The target is FAD assembly factor SdhE.

Target sequence: MVEQTELNRLFWHSRRGMLELDVLLVPFTQEVYPTLNETDRELYVRLLSCEDQDMFGWFMERTESEDPELQRMVRIILDRVQPK

Starting antibody Fv, numbered sequentially along each chain: VH: QVQLVQSGAEVKKPGASVKVSCKASGYTDKFQITNWMRQAPGQGLEWMGWIFELTRLPKYADKFQGRVTFTLDTSISTAYMELSRLRSDDTAVYYCARLESAPEGRDYWGQGTLVTVSS VL: DVVMTQSPLSLPVTLGQPASISCRSSQSLLYRNGDYLLHWYLQKPGQSPQLLIYKASNRASGVPDRFSGSGSGTDFTLKISRVEAEDVGVYYCMQENIQSTTFGQGTKLEIK

The two are predicted to dock like this:
């Protein structure tokens, strides 16, 4: 179960000030994060500690993370929003 | 380098619809957000919403919810704004824009499309 | 929605004198990285808006250094150190977020 204080903190960290990232991360934090298992919640928190420029490149599919777990989380986020 | 070119001016009667196009050159990424604004004569800028190419989903300003539709044709790098049930107070210049807070410190705006609604 | 309030709405200025425009938001514009997503635009007659200042204090490409922006939280200021004839037009502040983009009402700068 995810505490409201934790959600509030992550919401703050999800607001990057780059609209493309905010549109992806803020809804994911609010709608998906609470449903993740513990391993994936910790992975998402680690993703939010990454630099905006790196994440932007990963979500635009111009670059990939060298960390396969971070790249897996990127894929999870994109699979939610891209056409099937 | 991005350039946004909009369709030409239109004259419409009340109750009709108008569809304005915004063609991007230099776009190579599917992660672009296209904003739509309008400006009535002698008035300030008003945001209508945006559409995100990645999700194909729009966000509409509350004032326009139910009357405006944003769409994309990615095969020709073109975004569209359609406003229905036109009224005389919809007379305005309509702009598309990419509002980029990129390191370059640049925005890209279309040239504007005058839509006149009169009987 | 975030409400943006500009003052003054009309600003007559003598050539060569300073000018100052205020913008106030209904809520803090602070982001986690310390940035404020508050931008300033100039719209000259018959033209599309042009970006002057982004993220409260950064001059856009090609903007003269007589333009500067400052502020924090909810209160922001655009300053012109010495007004020139080419500065005539309507100035807008703007904030952006995922819920909405909001413009101030505009400030018309005129040479008196």
């Amino acid at each position: 179960m995810v505490e409201q204080t934790e959600l509030n903190r992550l919401f703050w960290h999800s607001r990057r000030g780059m609209l493309e990232l905010d549109v992806l991360l803020v809804p994911f934090t609010q709608e998906v994060y609470p449903t993740l298992n513990e391993t994936d919640r910790e992975l998402y928190v680690r993703l939010l500690s990454c630099e905006d420029q790196d994440m932007f490149g990963w979500f635009m599919e111009r670059t990939e993370s060298e960390d396969p777990e971070l790249q897996r989380m990127v894929r999870i986020i994109l699979d939610r929003v891209q056409p099937k | 380098q991005v350039q946004l070119v909009q369709s030409g001016a239109e004259v419409k009667k009340p109750g009709a619809s108008v569809k304005v196009s915004c063609k991007a050159s230099g776009y190579t990424d599917k992660f672009q957000i296209t904003n739509w604004m309008r400006q009535a004569p002698g008035q300030g800028l008003e945001w209508m919403g945006w559409i995100f190419e990645l999700t194909r989903l729009p966000k509409y300003a509350d004032k326009f919810q139910g009357r405006v539709t944003f769409t994309l044709d990615t095969s020709i790098s073109t975004a569209y704004m359609e406003l229905s049930r036109l009224r005389s107070d919809d007379t305005a210049v309509y702009y598309c824009a990419r509002l980029e807070s990129a390191p370059e410190g640049r925005d890209y705006w279309g040239q504007g499309t005058l839509v006149t609604v009169s009987s | 929605d975030v409400v943006m309030t500009q003052s003054p709405l009309s600003l007559p200025v003598t050539l060569g004198q300073p000018a100052s425009i205020s913008c106030r938001s209904s809520q803090s514009l602070l982001y986690r990285n310390g940035d404020y997503l508050l931008h300033w635009y100039l719209q000259k007659p018959g033209q599309s808006p042009q970006l002057l200042i982004y993220k409260a204090s950064n001059r856009a490409s090609g903007v003269p250094d007589r333009f500067s922006g400052s502020g924090s939280g909810t209160d922001f200021t655009l300053k012109i150190s010495r007004v020139e004839a080419e500065d005539v037009g309507v100035y807008y502040c703007m904030q952006e977020n995922i819920q909405s983009t909001t413009f101030g009402q505009g400030t018309k700068l005129e040479i008196k």

All structures here are computed, and every effect on binding comes from a calculated interface score rather than an experiment.

## Trial 1: light E96F

Light E96F, in CDR-L3, is predicted to strengthen binding greatly. The glutamate has no stable partner, whereas the phenylalanine rests against target L19. Replacing a charge beside this leucine with a hydrophobic ring probably explains the gain, which comes despite a lost salt bridge between heavy K30 and target E61. This variant becomes the template, the best design so far, on which further changes are made.

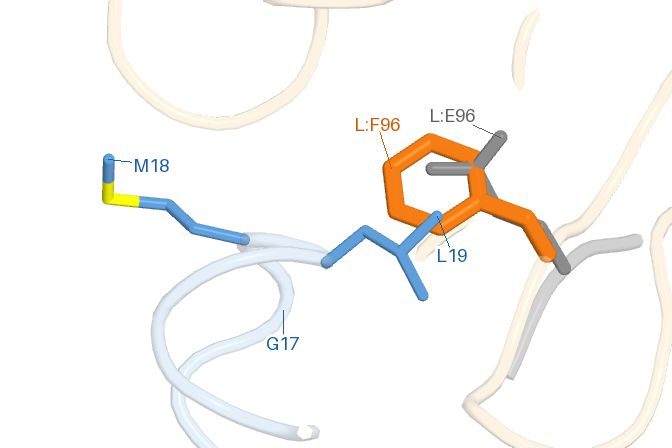
Light E96F beside target G17, M18 and L19, with the old side chain gray, the new one orange and target residues blue. The close-ups each come from a single predicted structure, whose polar contacts are dashed; the text counts only contacts that most of the models share.

## Trial 2: heavy I33T and light R32S

With heavy I33T in CDR-H1 and light R32S in CDR-L1, predicted binding is much weaker. The threonine keeps the isoleucine's contacts and adds a hydrogen bond to target E20. The serine reaches target W12 and the R15 backbone, but gives up H13, R16 and a salt bridge to D52. Either that loss or added polarity beside target L19 could be responsible.

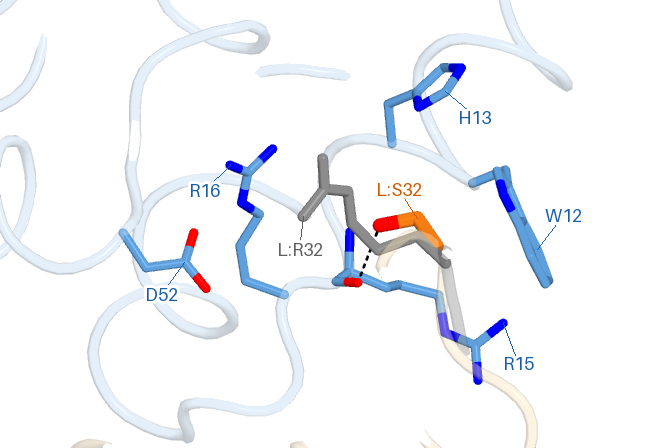
Light R32S with target W12, H13, R15, R16 and D52.

## Trial 3: heavy L54V

Heavy L54V, in CDR-H2, is predicted to impair binding. Leucine spans target L24, L78 and Q82, while valine meets only M60. The shorter branch seems unable to reach the two helical leucines.

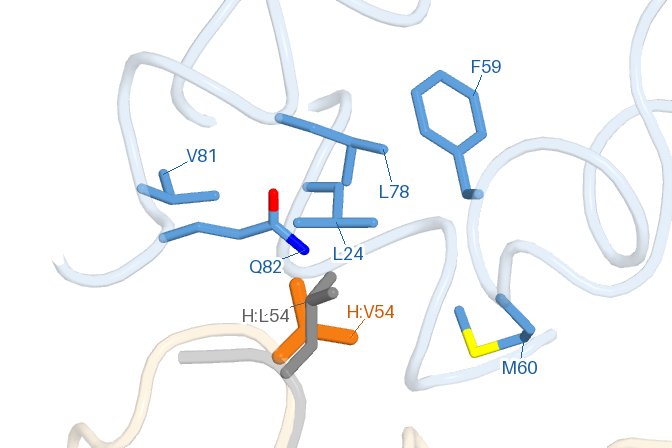
Heavy L54V among target L24, M60, L78 and Q82.

## Trial 4: heavy F52G

Heavy F52G, also in CDR-H2, is far inferior by the score. The ring lies against target E20, V23, L24 and M60, and glycine holds none of them. Removing it probably leaves a hollow over this largely hydrophobic surface.

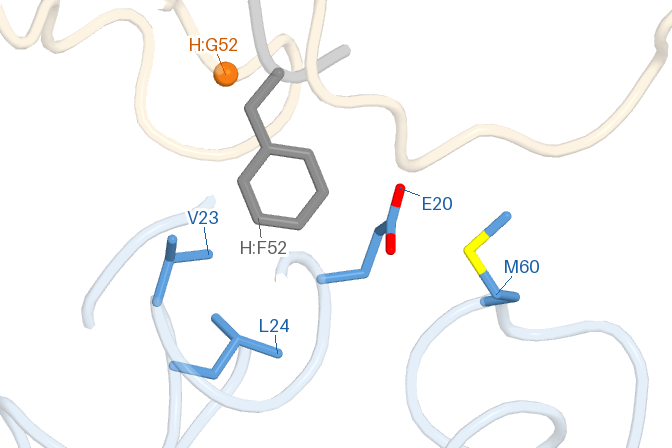
Heavy F52G facing target E20, V23, L24 and M60.

## Trial 5: heavy L54V and light L37Y

Pairing heavy L54V with light L37Y in CDR-L1 is predicted to weaken binding. The valine again trades target L24, L78 and Q82 for M60. The tyrosine keeps the contact with target G17 and adds a hydrogen bond to the R16 backbone, but this evidently does not make up for the valine.

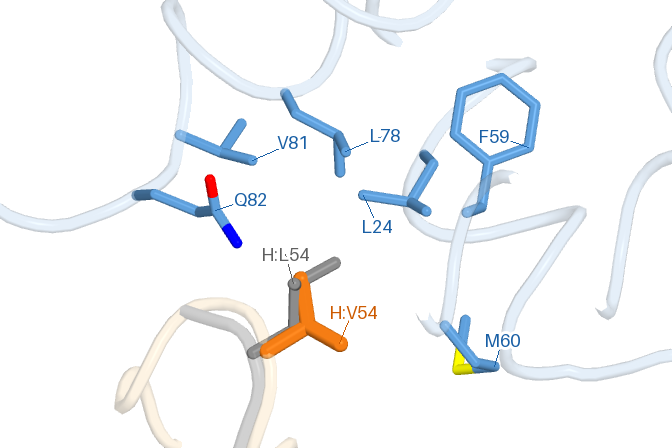
Heavy L54V near target L24, M60, L78 and Q82.

## Trial 6: heavy W50M and A102N

Predicted binding is far weaker with heavy W50M in CDR-H2 and heavy A102N in CDR-H3. Tryptophan covers target L19 and V23, whereas methionine only grazes L19. Heavy position 102 stays marginal, brushing target G17 before and M18 after. The missing indole is the likelier cause, though the pair does not isolate it.

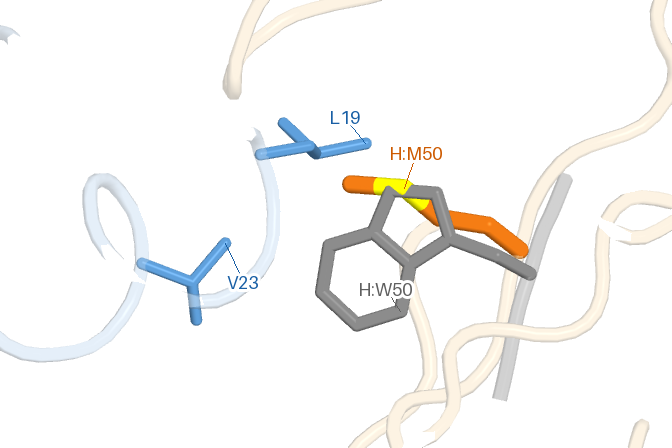
Heavy W50M with target L19 and V23.

## Trial 7: heavy W50L

Heavy W50L alone is predicted to impair binding severely. The variant cannot be placed reliably on the target, so its contacts offer no explanation. Leucine may simply be too small to replace tryptophan across target L19 and V23.

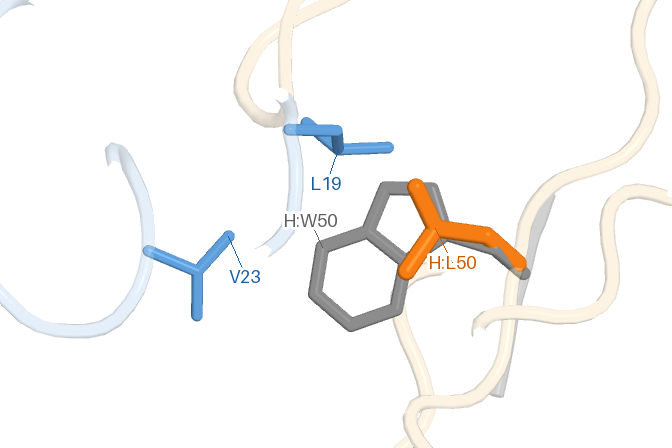
Heavy W50L, laid onto the template's pose, beside target L19 and V23.

## Trial 8: heavy F52I and light R32P

The combination of heavy F52I and light R32P is inferior by the score. Isoleucine retains only target V23 from the ring's footprint. Proline touches target W12 and R15 in place of the arginine's H13, R16 and D52. The binder also shifts on the target, making the cost hard to apportion.

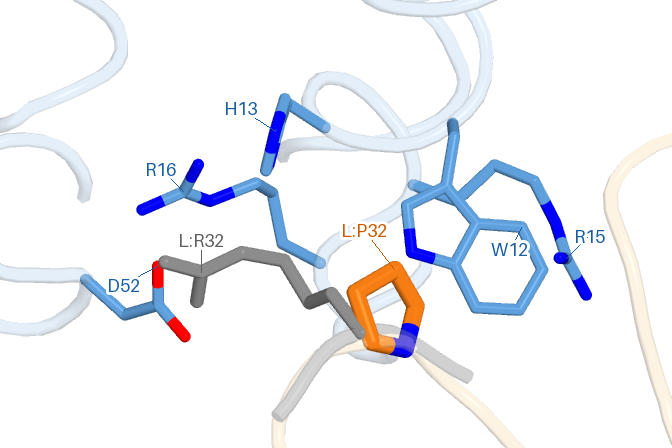
Light R32P with target W12, H13, R15, R16 and D52.

## Trial 9: heavy D29E and F52I

Heavy D29E in CDR-H1, together with heavy F52I, is predicted to weaken binding greatly. Isoleucine again reaches only target V23. Glutamate keeps the aspartate's charge yet loses its salt bridge to target R62, suggesting that side-chain length matters for that pairing. Both changes may contribute.

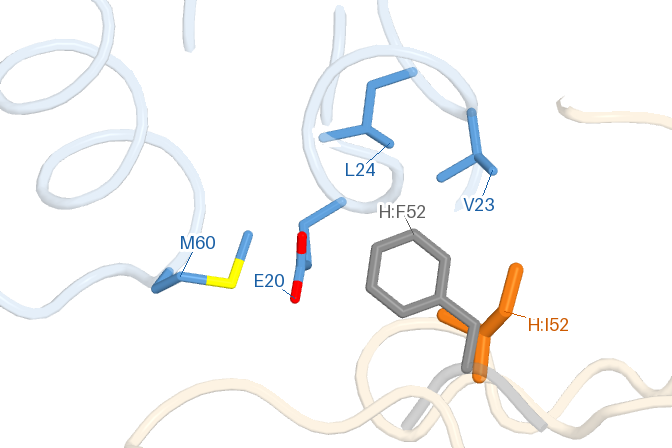
Heavy F52I facing target E20, V23, L24 and M60.

## Trial 10: light F96W and N97Y

With light F96W and N97Y in CDR-L3, predicted binding is much weaker. In the template, light F96 sits against target L19 and light N97 just skims it. The variant has no trustworthy modelled placement, so crowding by two enlarged neighbours is only a guess.

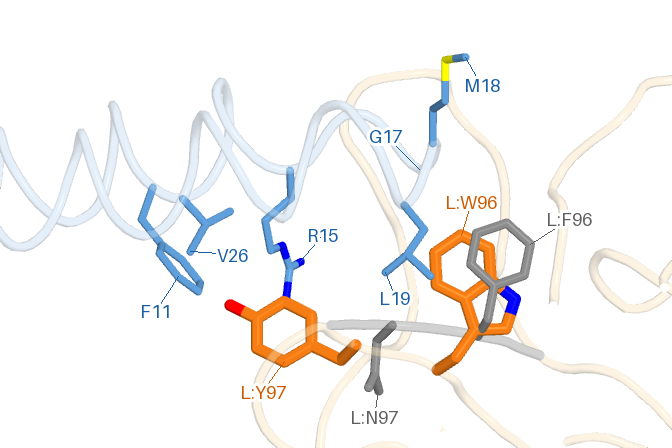
Light F96W and N97Y near target F11, R15, G17, M18, L19 and V26.

## Trial 11: heavy T55W

Heavy T55W, in CDR-H2, is predicted to impair binding. Threonine touches target V81, and tryptophan extends this to L24, L78, Q82 and P83. However, the binder moves, and heavy D29 loses its salt bridge to target R62. The extra bulk appears to buy local contact at the expense of the wider fit.

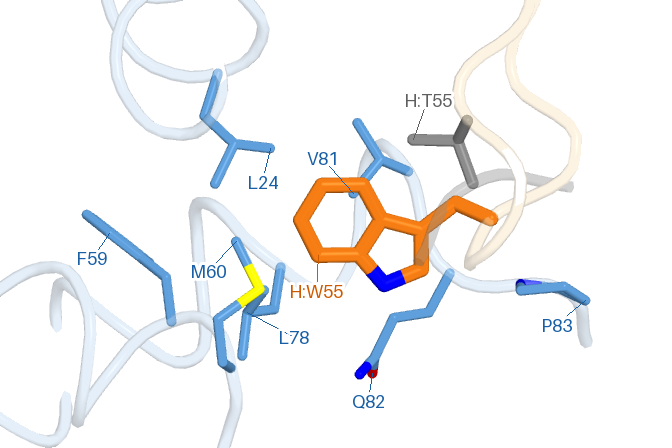
Heavy T55W among target L24, L78, V81, Q82 and P83.

## Trial 12: heavy E100N and P103L

Heavy E100N and P103L, both in CDR-H3, are predicted to improve binding. Proline contacts only target M18, while leucine adds Q53 and F56, with a backbone hydrogen bond to Q53. The asparagine merely brushes target E20, but replacing an unpaired glutamate there may ease repulsion. Either could help, and both pass into the new template.

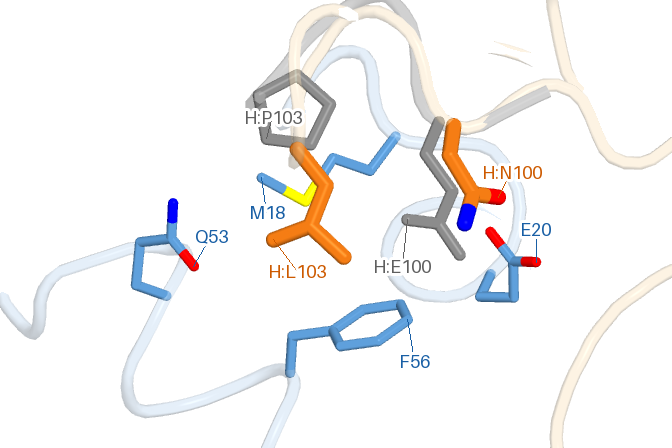
Heavy P103L and E100N with target M18, E20, Q53 and F56.

## Trial 13: heavy F52A

Heavy F52A is far inferior to the new template by the score. Like glycine, alanine loses the ring's hold on target E20, V23, L24 and M60. Heavy W50 also slips off target L19, hinting that the ring supports the packing around it.

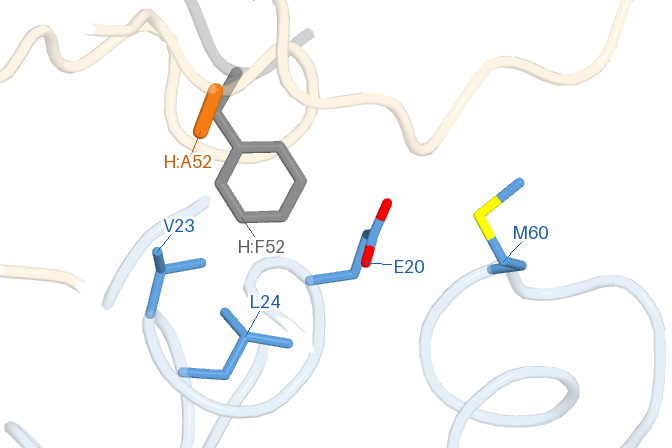
Heavy F52A opposite target E20, V23, L24 and M60.

## Trial 14: heavy L103P and light R32S

Combining the reversion heavy L103P with light R32S is predicted to weaken binding. Proline stays against target Q53 but loses M18, F56 and the backbone hydrogen bond. Serine keeps target W12 and H13 but loses R16. Removing a positive charge near that arginine thus brings no net benefit in this pairing.

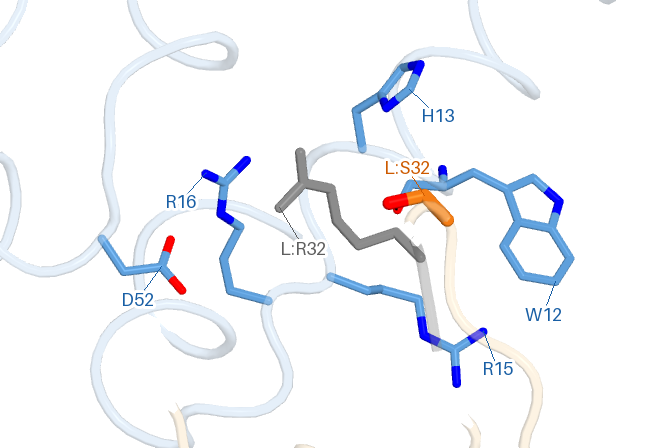
Light R32S near target W12, H13, R15, R16 and D52.

## Trial 15: heavy F52T

With heavy F52T, predicted binding is far weaker. Threonine makes no lasting contact with the patch the ring covers, and heavy L54 loses target L78. A small, partly polar side chain seems no better suited here than glycine or alanine.

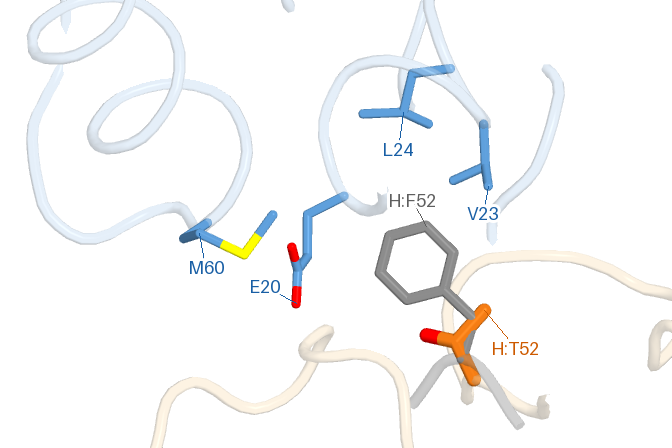
Heavy F52T with target E20, V23, L24 and M60.

## Trial 16: heavy W50Q

Heavy W50Q is predicted to impair binding severely. Glutamine loses target V23 and scarcely reaches L19. Since hydrophobic leucine also fares badly here, the breadth of the indole probably matters as well as its nonpolar character.

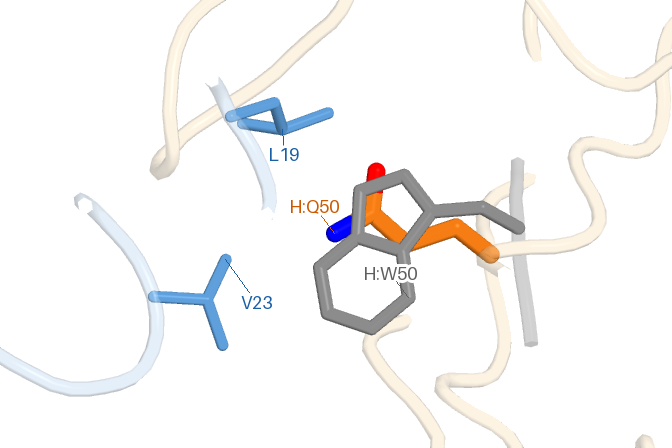
Heavy W50Q beside target L19 and V23.

## Trial 17: heavy F31L

Heavy F31L, in CDR-H1, is predicted to strengthen binding. Leucine keeps the contact with target M60 and adds E61. The phenylalanine changes partners from variant to variant, so a smaller aliphatic group may settle more comfortably here. The change joins the template.

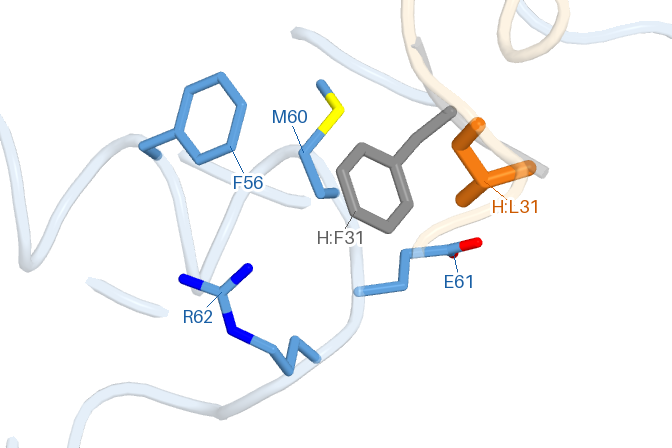
Heavy F31L with target F56, M60, E61 and R62.

## Trial 18: heavy Q32R

Heavy Q32R, in CDR-H1, leaves predicted binding essentially unchanged. Arginine keeps target F56, adds E20 and M60, and forms a salt bridge with E20. The cost of stripping water from the charges may cancel the gain. The template keeps its glutamine.

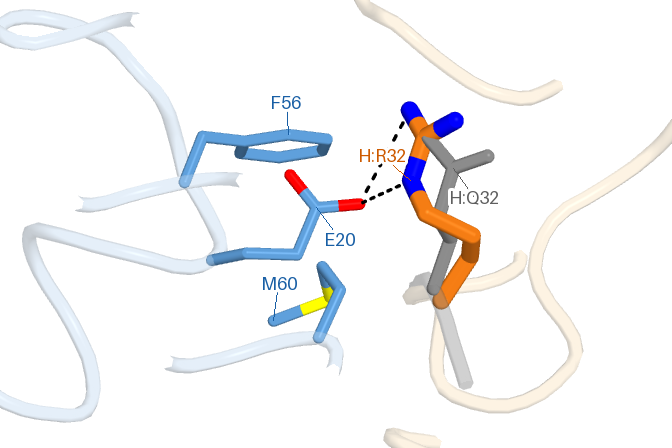
Heavy Q32R with target E20, F56 and M60.

## The final design

The best design overall carries light E96F and heavy F31L, E100N and P103L, and its predicted binding is much stronger than that of the start.

Final sequence: VH: QVQLVQSGAEVKKPGASVKVSCKASGYTDKLQITNWMRQAPGQGLEWMGWIFELTRLPKYADKFQGRVTFTLDTSISTAYMELSRLRSDDTAVYYCARLNSALEGRDYWGQGTLVTVSS VL: DVVMTQSPLSLPVTLGQPASISCRSSQSLLYRNGDYLLHWYLQKPGQSPQLLIYKASNRASGVPDRFSGSGSGTDFTLKISRVEAEDVGVYYCMQFNIQSTTFGQGTKLEIK

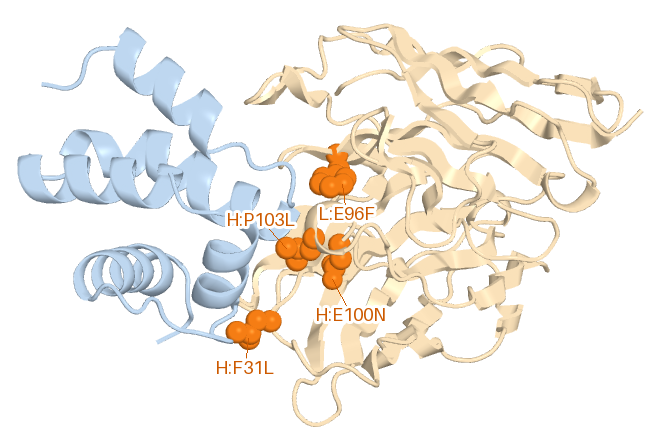
The final complex, with the target pale blue, the binder pale orange and side chains that differ from the start as orange spheres.

The predictions favor hydrophobic cover for the helical surface at target L19, V23 and L24. Aromatic rings at heavy W50, heavy F52 and light F96 appear to carry this interface, with heavy L54 long enough to reach target L78. Around that core, they favor leucine at heavy 31 against target M60, and leucine at heavy 103 against target M18, Q53 and F56, the latter alongside neutral heavy N100. Heavy D29 and light R32 form modelled salt bridges to target R62 and D52 and seem worth keeping, though neither is changed alone.

The predictions argue against shrinking heavy 50, 52 or 54, placing an acid at light 96, enlarging light 96 and 97 together, or putting tryptophan at heavy 55. Extra contacts or a new salt bridge do not by themselves ensure stronger predicted binding.